Antibody replacements at the surface of a bacterial PBP family protein

The antibody Fv covered a largely acidic surface on a bacterial phospholipid-binding protein of the PBP family, made mostly of loops with some short stretches of strand. Structures and outcomes here were all computed, so each verdict reflects a predicted interface and no affinity was measured.

The target sequence: MQIKSRSFNNEDRIPTRYTCDGEDINPPLDITDIPEEAETLALIMDDPDAPNGTWVHWLIWNIPVINQGFSIDEGVEPADAVYGTNDFDKLEYGGPCPPFGTHRYFFKVYALDRELDLEEGSTKEDLMIEIEKYMIDRAQLIGKYSKK

The starting heavy and light chains: VH: QVQLTESGPGLVAPSQSLSITCTVSGFSLTKHAVHWVRQPPGKGLEWLVVIRRNDREFYNSALKSRLSISKDNSKSQVFLKMNSLQTDDTAMYYCARLDREVYWGQGTTLTVSS VL: DIELTQSPATLSVTPGDSVSLSCRASQSVYYFLHWYQQKSHESPRLLIKYAIVLESGIPSRFSGSGSGTDFTLSINSVETEDFGMYFCQQTYPFPLTFGGGTKLEIK

Numbering runs sequentially along each chain, with no antibody scheme applied. The light chain lay over the target from Pro64 to Asp80, while the heavy chain reached Glu77, Leu91, Glu115 and Glu120. Each trial made one replacement in the incumbent, the best design up to that point.

Trial 1 was heavy N54A, in CDR-H2, where the asparagine rested against target Leu91 and Glu120. Computed binding went up, and the variant became the incumbent. Alanine kept the Glu120 contact and gave up Leu91, so the contacts alone did not explain the gain. Possibly the polar amide had been partly buried without a good hydrogen-bonding partner.

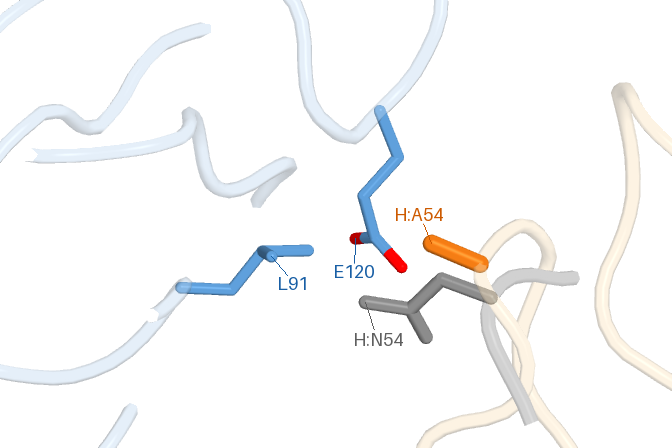
Heavy N54A beside target Leu91 and Glu120, with the old side chain in gray, the new one in orange and target residues in blue. Throughout, dashed lines are the polar contacts of just the one model drawn; the text goes by what most predictions agree on, which may be fewer bonds.

Trial 2 made heavy K31R in CDR-H1, at a lysine that only grazed target Glu119. Computed binding stayed about level, and lysine was retained. The arginine lay against Glu119 and formed salt bridges with both it and target Asp117. Exposed ion pairs compete with water and restrict flexible side chains, which may be why these added so little.

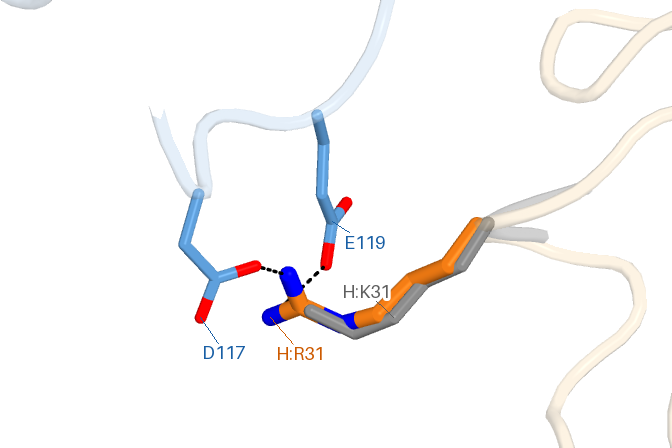
Heavy K31R with target Asp117 and Glu119.

In trial 3, light Y92R replaced a CDR-L3 tyrosine that hydrogen bonded to the backbone of target Ser71 and Asp73 and lay against Asp73, Val76 and Pro78. Its own backbone also bonded to that of target Ala79. Computed binding went down sharply, and the incumbent stood. The variant could not be placed reliably on the target, leaving no new contacts to interpret. Despite the acidic neighborhood, a flexible cation was probably a poor substitute for a rigid ring that held its hydroxyl against the backbone.

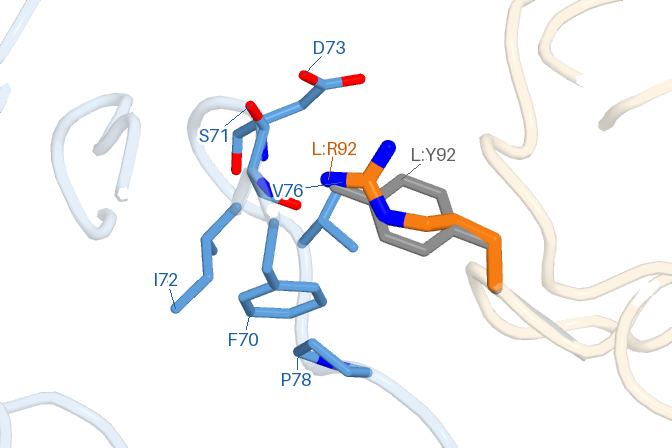
Light Y92R laid onto the earlier design's pose, with target Phe70, Ser71, Ile72, Asp73, Val76 and Pro78.

Trial 4 tested light I52L in CDR-L2, where isoleucine leaned on target Ile66. Predicted affinity was essentially unchanged, so isoleucine stayed. Leucine only brushed Ile66, suggesting that this hydrophobic contact contributed little.

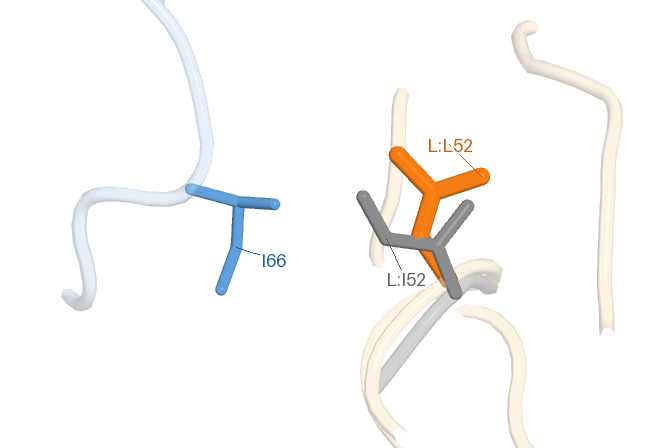
Light I52L next to target Ile66.

Trial 5 brought light Y31H into CDR-L1. The tyrosine hydrogen bonded to the backbone of target Pro64 and sat against Pro64, Ile66 and Asn67. Computed binding held about steady, and the incumbent remained. Histidine preserved the Pro64 hydrogen bond and contacted target Ile66 and Phe70. Small shifts elsewhere included light Tyr30 reaching target Phe70 and light Phe32 leaving target Asp80. A smaller ring that could still donate a hydrogen bond apparently did much the same job.

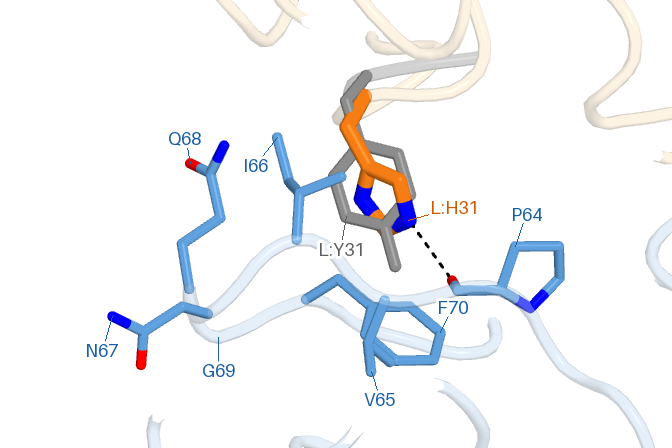
Light Y31H along the target stretch from Pro64 to Phe70.

Trial 6, light Y92Q, returned to the tyrosine that bonded to the target backbone at Ser71 and Asp73 and covered Val76 and Pro78. This replacement was expected to reduce affinity greatly and was not kept. As with arginine, no dependable binding pose emerged. Glutamine and arginine can both donate hydrogen bonds, so the likely missing ingredient was the shape and reach of the phenol ring.

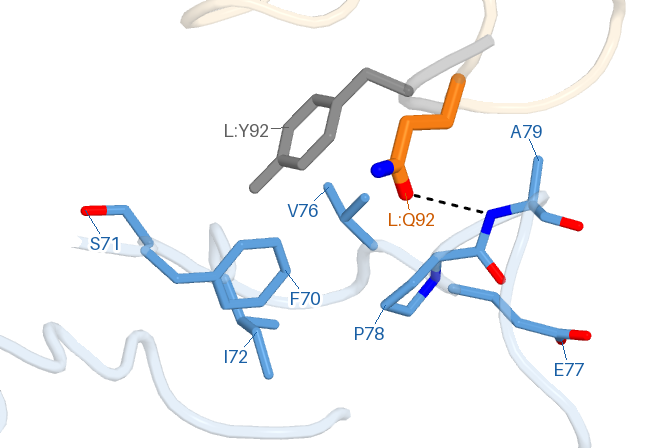
Light Y92Q with target Phe70, Ser71, Ile72 and Val76 through Ala79.

Next door, trial 7 introduced light T91Q at a threonine that hydrogen bonded to target Asp80. There was no clear movement in computed binding, and threonine was kept. Glutamine maintained the bond and added some close contact with Asp80. Either neutral donor seemed sufficient for this carboxylate.

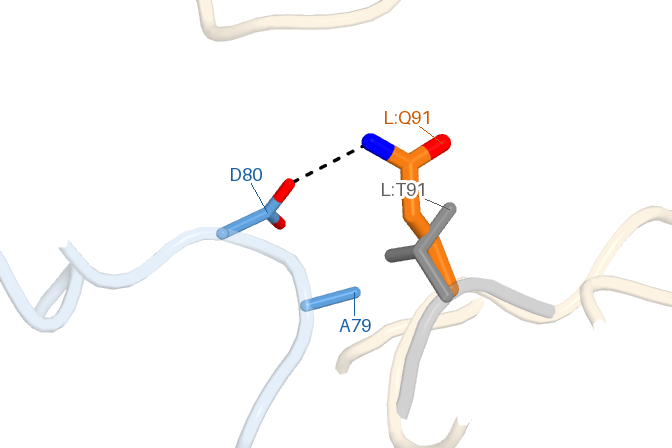
Light T91Q near target Ala79 and Asp80.

Trial 8 was heavy F58L, at a CDR-H2 phenylalanine in only glancing contact with target Glu77. Computed binding went down, leaving the incumbent in place. Leucine made no consistent target contact, and the surroundings shifted: heavy Arg52 and Arg53 gained contacts with target Glu120, while heavy Ala54 lost its own. So faint a lost contact hardly accounted for the drop, and the ring may instead have helped support the loop.

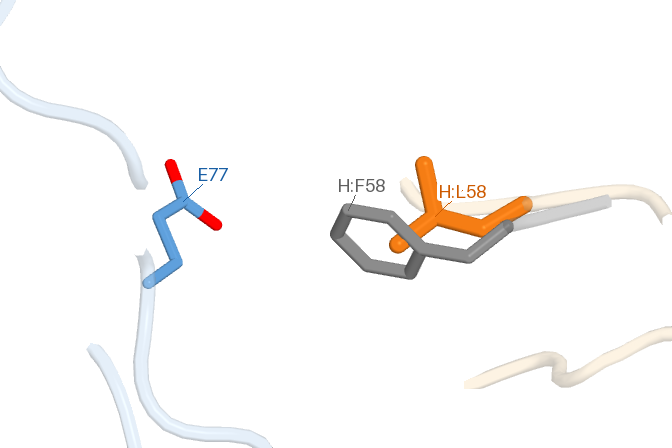
Heavy F58L with target Glu77.

With light Y31L, trial 9 exchanged the tyrosine that bonded to target Pro64 and touched Ile66 and Asn67. The change was expected to reduce affinity, so tyrosine stayed. Leucine contacted only Ile66. Unlike histidine, it had neither a flat ring nor a side-chain donor for the Pro64 carbonyl, and either absence could have mattered.

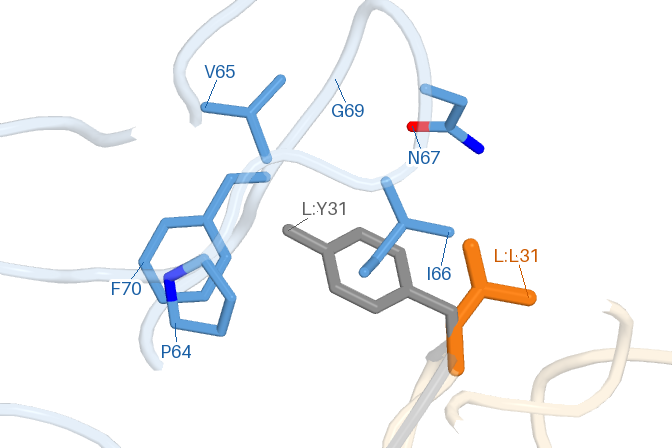
Light Y31L with target Pro64 through Asn67, Gly69 and Phe70.

Trial 10 made heavy A54R, where the alanine carried forward from trial 1 touched target Glu120. Computed binding came out about the same, and alanine remained. Arginine lay against both target Leu91 and Glu120 without forming a salt bridge. Since a tiny residue and a long one fared alike, the earlier gain probably came from removing something unfavorable about asparagine, with size playing little part.

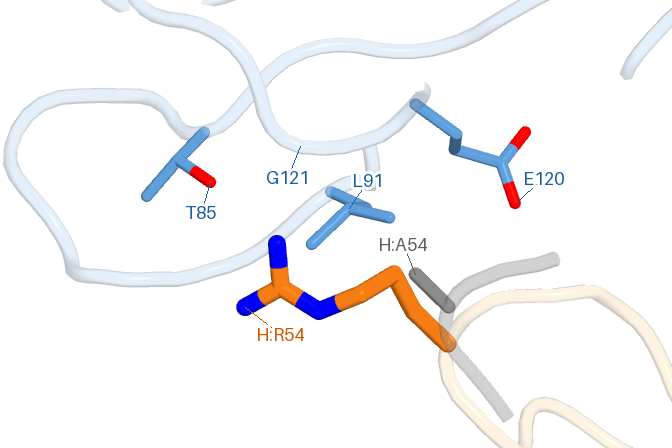
Heavy A54R with target Thr85, Leu91, Glu120 and Gly121.

Trial 11, light I52T, revisited the isoleucine resting on target Ile66. No appreciable change in affinity was predicted, and the incumbent was retained. Threonine, like leucine, made only marginal contact with Ile66. Tolerance of a smaller, polar residue strengthened the inference that this position bore little load.

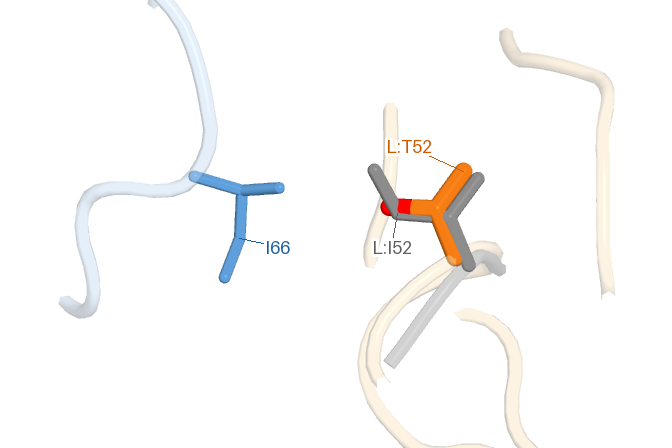
Light I52T next to target Ile66.

In trial 12, light Y31I replaced the tyrosine spanning target Pro64, Ile66 and Asn67. Down went computed binding, and the variant was set aside. Isoleucine touched Ile66 alone and lost the backbone hydrogen bond. Elsewhere, light Tyr92 gained a bond to target Asp73, heavy Lys31 met target Glu119, and heavy Ala54 left target Glu120. Again, hydrophobic contact with Ile66 seemed insufficient.

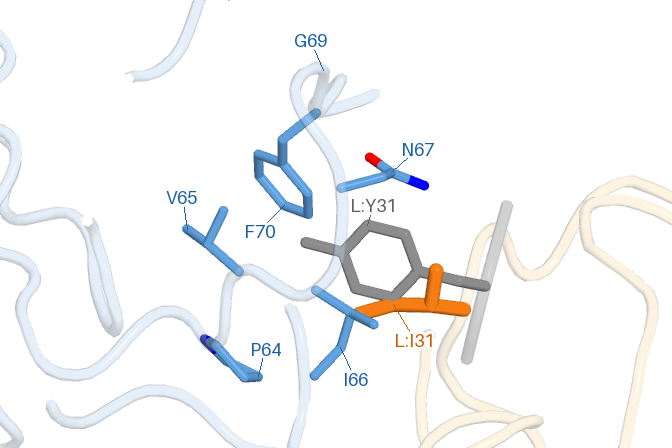
Light Y31I with target Pro64 through Asn67, Gly69 and Phe70.

Trial 13 put light Y31V at the same tyrosine, the hydrogen-bond partner of target Pro64. A large reduction in affinity was predicted, and tyrosine was kept. Valine also contacted only Ile66, and the added bond from light Tyr92 to target Asp73 reappeared. The contacts did not separate valine from leucine or isoleucine, but its shorter side chain plausibly left more of the space unfilled.

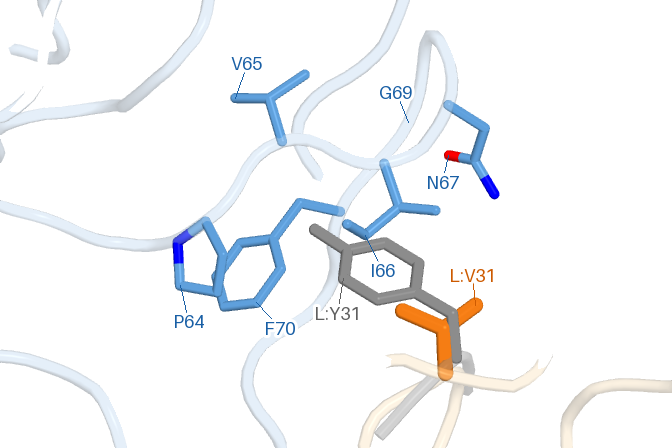
Light Y31V with target Pro64 through Asn67, Gly69 and Phe70.

Trial 14 was heavy R53Q, at a CDR-H2 arginine that lay against target Glu120 without forming a salt bridge. The replacement was expected to enhance affinity and became the incumbent. Glutamine kept the Glu120 contact, and heavy Arg56 gained a hydrogen bond to the backbone of target Leu91. Removing an unpaired charge close to heavy Arg52 and Arg56 may have eased repulsion and let the loop settle.

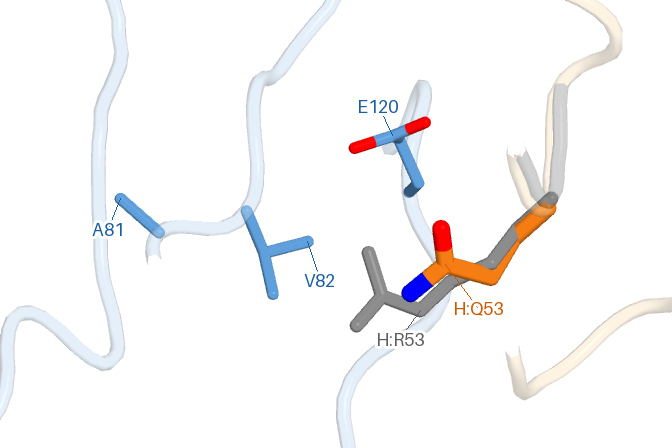
Heavy R53Q with target Ala81, Val82 and Glu120.

The best design overall carried heavy N54A/R53Q and the original light chain. Its computed binding was far above that of the start, and its interface was predicted with confidence.

The final sequences: VH: QVQLTESGPGLVAPSQSLSITCTVSGFSLTKHAVHWVRQPPGKGLEWLVVIRQADREFYNSALKSRLSISKDNSKSQVFLKMNSLQTDDTAMYYCARLDREVYWGQGTTLTVSS VL: DIELTQSPATLSVTPGDSVSLSCRASQSVYYFLHWYQQKSHESPRLLIKYAIVLESGIPSRFSGSGSGTDFTLSINSVETEDFGMYFCQQTYPFPLTFGGGTKLEIK

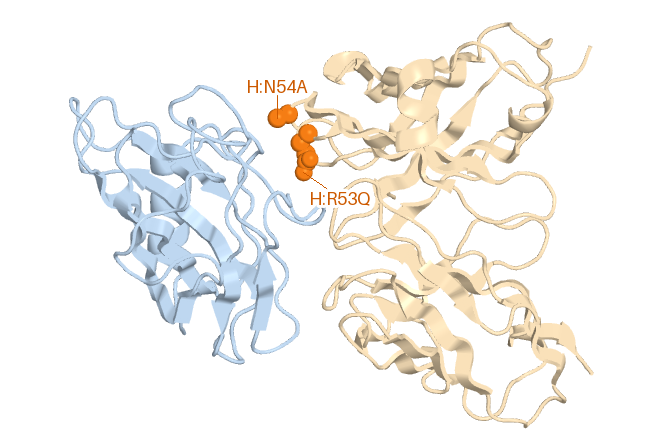
The whole final complex, with the target in pale blue, the binder in pale orange and the side chains that differ from the start as orange spheres.

For this target, the predictions favored light chain rings that combined close packing with hydrogen bonds to the target backbone: tyrosine at light 92 for Ser71 and Asp73, and tyrosine or histidine at light 31 for Pro64. Light 91 accepted either neutral donor tried for target Asp80, and light 52 was forgiving. On the heavy chain, they favored glutamine at 53, alanine or arginine at 54, and phenylalanine at 58. Heavy Arg52, Arg56 and Arg100 formed modelled salt bridges with target Glu120, Glu77 and Glu92, and Glu115 respectively, although none was tested by replacement. The predictions argued against aliphatic residues at light 31, flexible polar ones at light 92, and assuming that more positive charge would help simply because the surface was acidic.